The target is a bacterial DUF559 domain-containing protein.

Target sequence: MRLYNVRGRLVSKNVTKYLVDWESKSRSKIQKAVKDFLSEYWRGCVVYEEFPVYGTRLKVDILNASRMQAVEVHGDQHIKFNKFFHSNSREKYLDSISRDMQKYEWLEQNNFKVIEIYQKDISKLSKEWFEDKFGIIL

Starting minibinder sequence: SDEDDFRQIIEEGKAAIRAKSLKGPEDAHRKAEELQRRIGDKAPPAFQRLVKMLVDNLRAYVISARAQ

Backbone model:
Amino acid sequence: MRLYNVRGRLVSKNVTKYLVDWESKSRSKIQKAVKDFLSEYWRGCVVYEEFPVYGTRLKVDILNASRMQAVEVHGDQHIKFNKFFHSNSREKYLDSISRDMQKYEWLEQNNFKVIEIYQKDISKLSKEWFEDKFGIIL
Amino acid sequence: SDEDDFRQIIEEGKAAIRAKSLKGPEDAHRKAEELQRRIGDKAPPAFQRLVKMLVDNLRAYVISARAQ
């Protein structure tokens, strides 16, 4: 797949190994819940999981190349914030924010719509909720 | 651009934290709040989230620094 890297250069990579396995486990229960939900609608698309941000070690949770949509699944951000704050690593938390911004900009540069699902949203997952919230058709 | 301002505020915040000053983090926090107000609810939700995270982090540091 030919995509811009984070330095703005077009790079071609073999991405077959990132093809979604709809039946496999995920890093977290909330990622698996979102993947299972999307499997009802996206089996006919070219979809990847844990897809590399070209030129970095960052990963995109779910990337639909057929529809140019990326799904990012967020756990409890309050716990993540407290971990960095209490570890006296406040500069490292700013580095974490900077990395999230780099991923966001990379997705935008490559014309992907960024869809964000939060842990609090898992109980609301339905076709109607998803389409209304994100302004798309599943 | 708003994205350039975001990156600049992060670098200012990091430098201010390294310097262990109070003025620097207060200035970075104020700039982050101004950016948040400027983008409002019109920016993409992902960028709104990133700006909110920046504001909250810098606010938490300023509160902690003032308590010392």

All structures and effects on binding described here come from computational prediction, not from experiment.

The first step applies F47Y/S64E to the binder's third helix, where F47 rests against target M101 and Y104, and S64 only grazes target F85 and R90. Predicted binding is essentially unchanged, so the starting design remains the current lead. The tyrosine keeps both of the phenylalanine's partners, and E64 forms a salt bridge with target R90, with no evident net benefit.

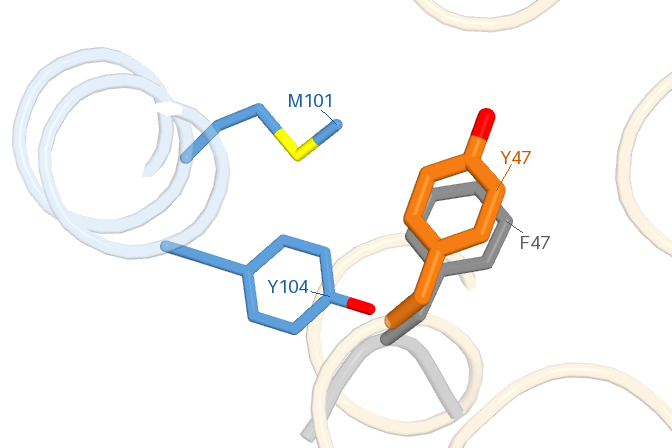
Binder F47Y beside target M101 and Y104, with the old side chain gray, the new one orange and target residues blue. Each close-up shows one of several predicted models, with close polar atoms joined by dashes; the text counts only contacts that most of the models share.

In P44E/L50N, the binder gives up a loop proline at the edge of target Y104 and a third-helix leucine lying against target D100, M101 and Y104. The variant ranks far lower and is dropped. N50 retains only M101, while E44 comes close to the like-charged target E108. Lost hydrophobic packing and charge repulsion could each contribute.

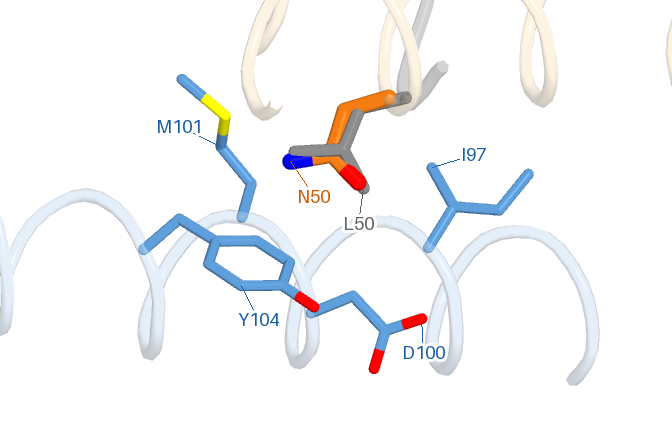
Binder L50N with target I97, D100, M101 and Y104.

K14H replaces a lysine in the binder's first helix that touches target E91 and L94 and forms a salt bridge with D95. The ranking hardly moves, and the lead stands. Histidine keeps the packing and hydrogen-bonds to both acidic residues, which may compensate for the salt bridge.

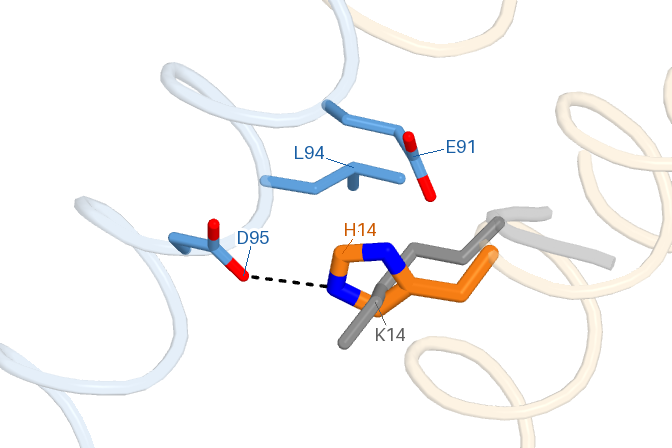
Binder K14H with target E91, L94 and D95.

F6L/K14Q alters the same lysine together with binder F6, a first-helix residue contacting target I97 and M101. The pair is predicted to weaken binding and is set aside. L6 reaches only M101. Q14 touches L94 and hydrogen-bonds to D95, but loses E91 and the salt bridge. Either loss could be responsible.

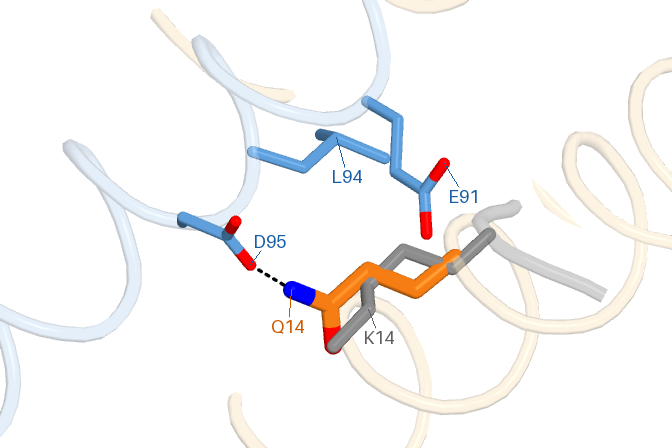
Binder K14Q with target E91, L94 and D95.

G13F puts a ring on the binder's first helix, where glycine scarcely meets target L94. This is expected to reduce affinity, so the glycine stays. F13 does pack against L94, but binder I10 loses target I97, and binder K14 and R18 lose their packing with target E91. The added bulk seems to disturb its neighbors.

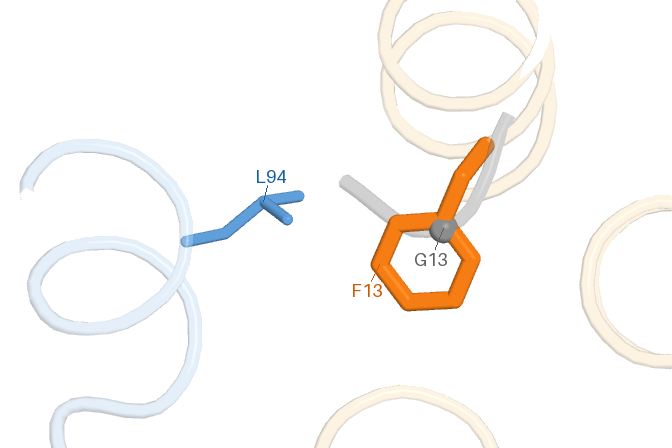
Binder G13F with target L94.

The next step is F6L/A46V. Binder F6 contacts target I97 and M101, while A46, on the third helix, sits against target Y104, V114 and E116 and makes a backbone hydrogen bond to E116. Predicted binding is stronger, and this variant becomes the current lead. V46 keeps alanine's packing partners without the hydrogen bond, and L6 again touches only M101. Nearby, binder I10 gains target L94 and binder L50 gains I97, as they let go of S98 and Y104, respectively. Valine may fill its site better, though neither substitution is tested alone.

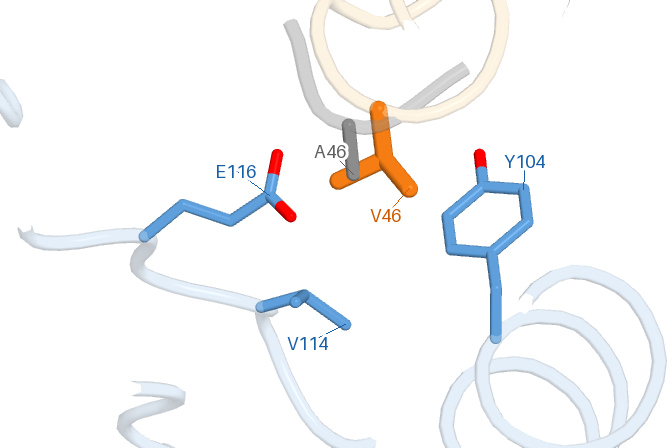
Binder A46V with target Y104, V114 and E116.

P44L/L54R changes the binder's loop proline, which in the current lead rests on target Y104, and a third-helix leucine that contacts target I97. The result ranks much lower and is discarded. The complex cannot be modelled reliably, so its contacts offer no explanation. In general, a long charged side chain is hard to accommodate against isoleucine, and removing proline can loosen a loop.

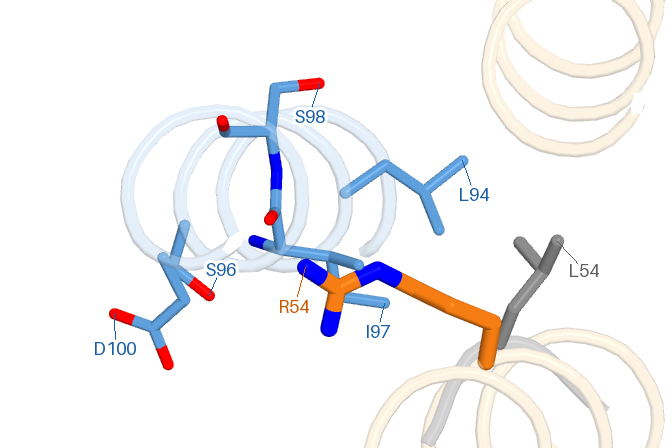
Binder L54R overlaid on the lead's pose, with target L94, S96, I97, S98 and D100.

I10Y/L54D involves binder I10, which lies against target L94 and I97, and binder L54, also against I97. Predicted binding is far weaker, leaving the lead in place. Again, no trustworthy arrangement of the complex emerges. A charge at position 54 is a shared suspect in this step and the previous one, although the bulky tyrosine could also be at fault.

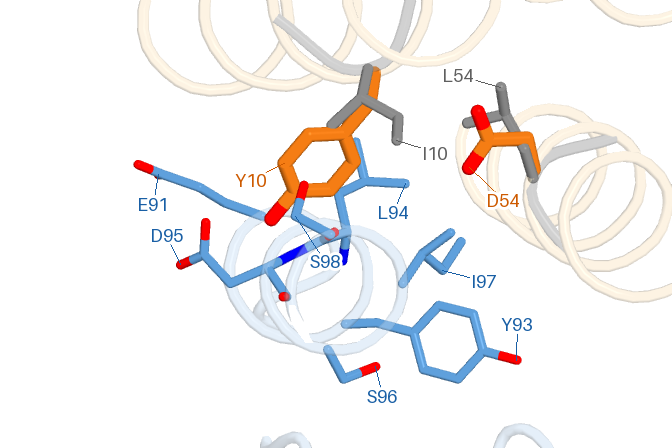
Binder I10Y/L54D overlaid on the lead's pose, with target residues including L94 and I97.

K14E reverses the charge of the binder lysine that meets target E91, L94 and D95. The substitution is predicted to weaken binding and is not kept. E14 still touches L94 and hydrogen-bonds to the backbone of D95, but now brings a negative charge near that aspartate. Given the result with histidine, this acidic patch appears to want a side chain that can donate hydrogen bonds, without strictly requiring lysine.

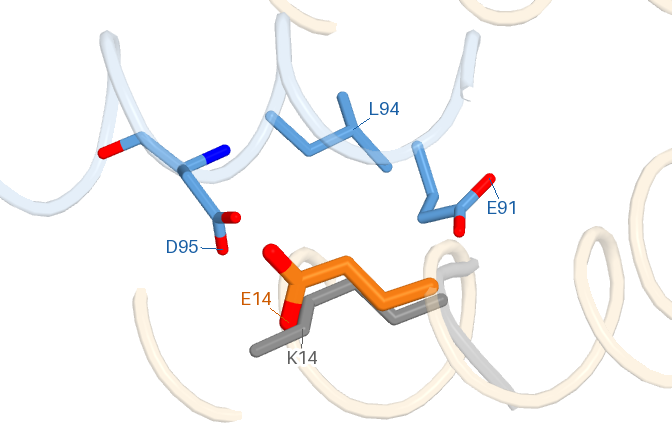
Binder K14E with target E91, L94 and D95.

L6Y/F47E replaces binder residues that both lean on target M101. A large reduction in affinity is expected, and the lead is retained. Y6 contacts M101 and E105, whereas E47 leaves M101 for Y104. Binder E3 also loses M101, and binder R49 loses its salt bridge to target D100. Stripping hydrophobic cover from the methionine is a plausible cause, but the tyrosine's share is unknown.

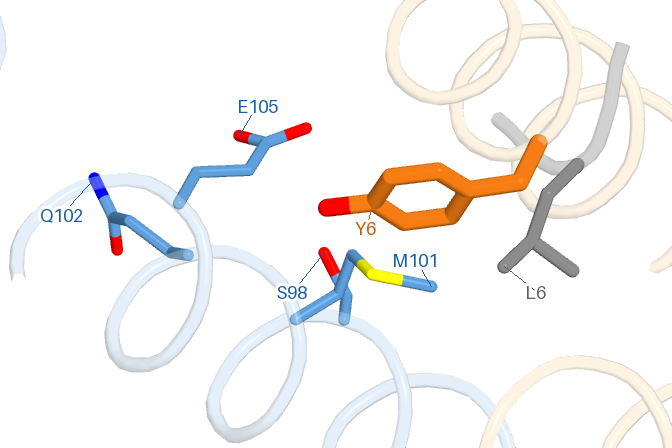
Binder L6Y with target S98, M101, Q102 and E105.

R7K exchanges one basic residue for another on the binder's first helix, where arginine forms a salt bridge with target E105. Predicted binding holds steady, as does the lead. Lysine makes the same salt bridge, which probably explains the similarity.

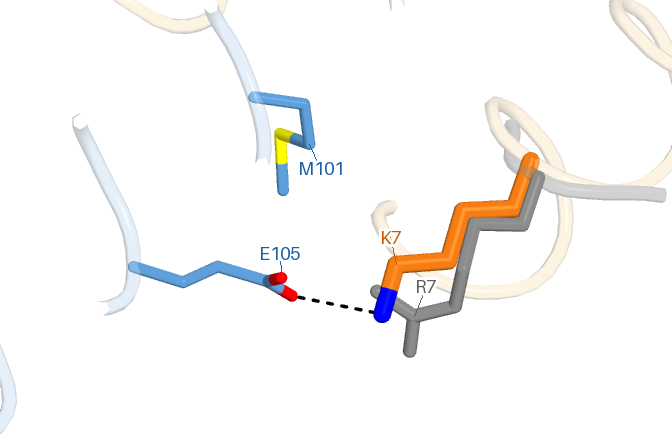
Binder R7K with target M101 and E105.

N57F replaces a polar residue on the binder's third helix that touches target Y93 and L94. The variant ranks higher and takes over as the current lead. F57 keeps Y93 and, in place of L94, reaches target F81, F85 and R90. A large nonpolar side chain likely suits this aromatic cluster better than a small amide, and here the gain belongs to a single substitution.

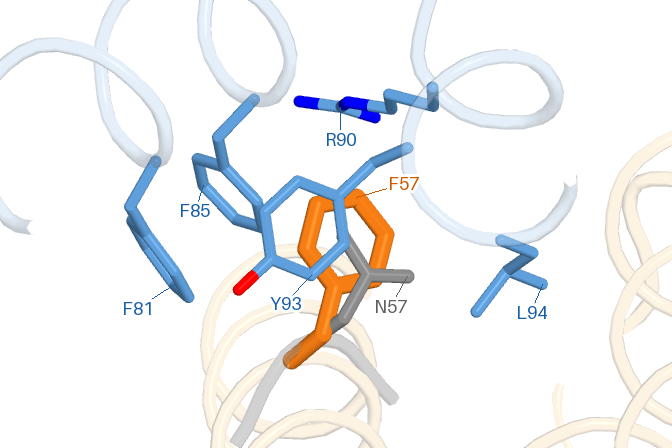
Binder N57F with target F81, F85, R90, Y93 and L94.

E3K/M53L changes binder E3, which touches target M101 from the first helix, and binder M53, which touches target Y93 and I97 from the third. There is little effect on predicted binding, and neither substitution is adopted. K3 keeps M101, adds E105 and forms a salt bridge with E108, while L53 keeps only I97. The changes may offset each other, or both may be minor.

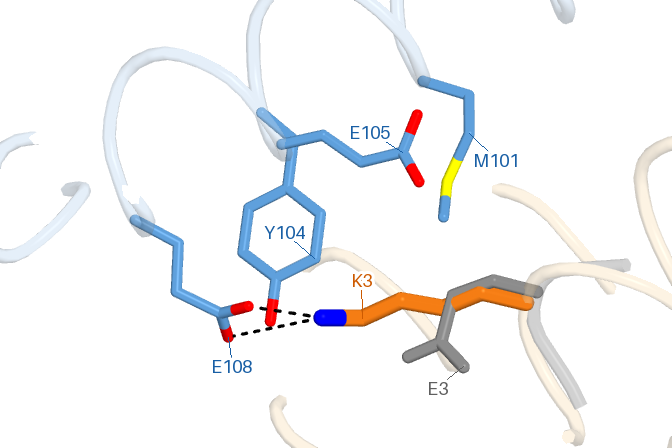
Binder E3K with target M101, Y104, E105 and E108.

Y61L removes an aromatic ring from the binder's third helix, where it lies against target R90. The variant ranks level with the lead, which stays. Leucine also packs against R90, suggesting that this contact needs neither the ring nor its hydroxyl.

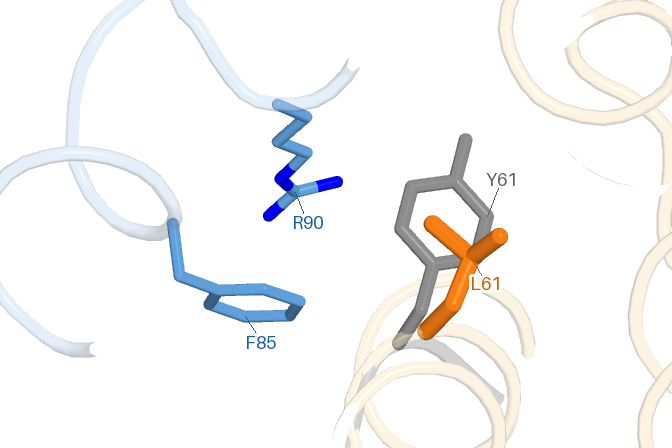
Binder Y61L with target F85 and R90.

L50V/F57I shrinks binder L50, which contacts target I97, D100 and M101, and binder F57, which contacts target F81, F85, R90 and Y93. Expected affinity is about the same, so the lead is kept. V50 only brushes its former partners, while I57 holds the aromatic cluster and trades R90 for L94. Hydrophobic character may matter more than aromaticity at position 57.

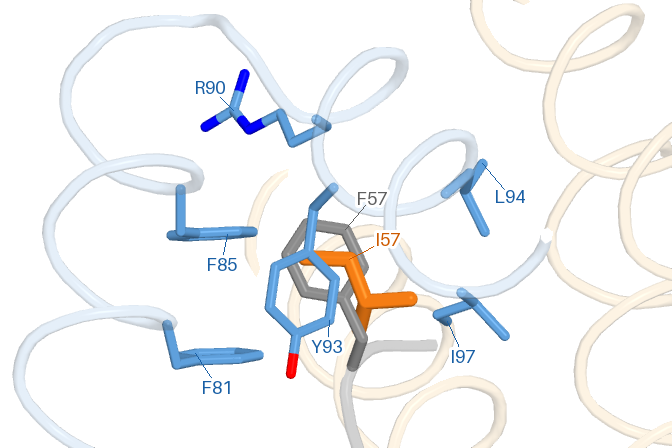
Binder F57I with target F81, F85, R90, Y93, L94 and I97.

R49E/D56F acts on the binder's third helix. R49 forms salt bridges with target D100 and E116 and a hydrogen bond with Y118, whereas D56 hardly reaches target F81. Predicted binding is weaker, and the pair is rejected. F56 now packs against F81, but E49 retains only a glancing contact with Y118. Losing the arginine's polar network is the likelier cause, although it is not isolated.

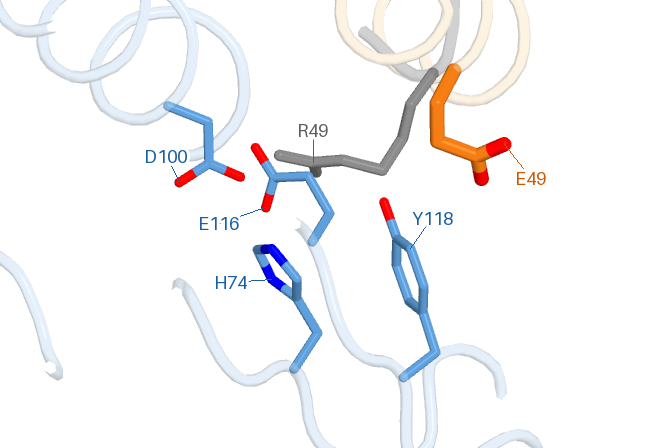
Binder R49E with target H74, D100, E116 and Y118.

R7E reverses the charge of the binder arginine paired with target E105. The ranking is much the same, and the lead is unchanged. E7 hydrogen-bonds to target S98 instead, so the salt bridge appears dispensable.

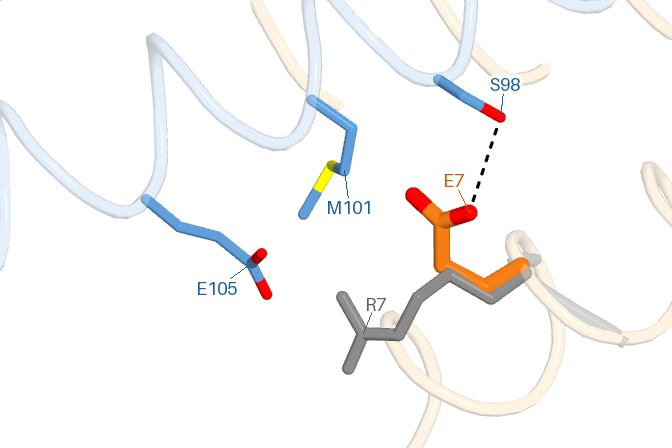
Binder R7E with target S98, M101 and E105.

F47L/L50K alters binder F47, on target M101, and binder L50, on target I97, D100 and M101. Predicted binding is comparable, and the lead stands. L47 keeps M101. K50 preserves leucine's packing and forms salt bridges with target D100 and E116, while binder R49 loses its bridge to D100. Lysine's long hydrocarbon stem probably stands in for leucine, and its charge may partly duplicate the arginine's role.

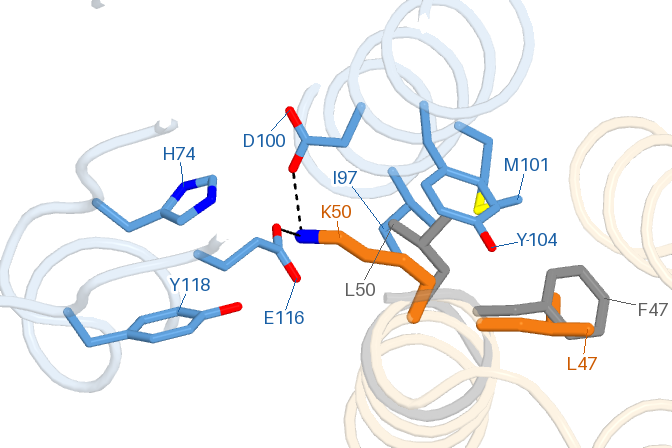
Binder F47L/L50K with target residues including D100, M101 and E116.

The best design overall carries F6L/A46V/N57F. It ranks far higher than the starting design, and its interface is predicted with confidence.

Final sequence: SDEDDLRQIIEEGKAAIRAKSLKGPEDAHRKAEELQRRIGDKAPPVFQRLVKMLVDFLRAYVISARAQ

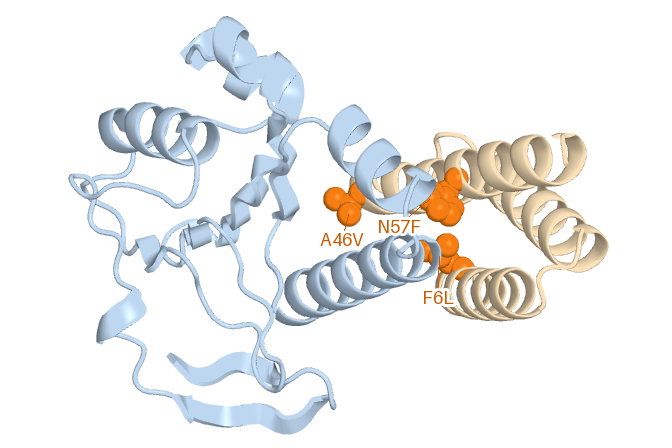
The final complex, with the target pale blue, the binder pale orange and the side chains that differ from the start as orange spheres.

For this target, the predictions favor nonpolar cover over the helical face bearing L94, I97 and M101, supplied by binder L6, I10, F47, L50, M53 and L54. Binder position 57 favors a sizable hydrophobic residue against target F81, F85 and Y93. At the other end, valine at binder position 46 fits against target Y104, V114 and E116, with its predicted benefit seen only alongside L6. Around this core, the predictions favor binder R49 facing target D100 and E116, and lysine or histidine at binder position 14 facing target E91 and D95. Binder positions 7 and 61 appear more forgiving.

The predictions argue against an acid at binder position 14 and a bulky ring at 13. With less certainty, because these substitutions come in pairs, they also disfavor acids at binder positions 47 and 49, asparagine at 50, a charge at 54 and replacement of P44. Added salt bridges bring no clear predicted gain in these steps, whereas both improvements accompany changes in hydrophobic packing.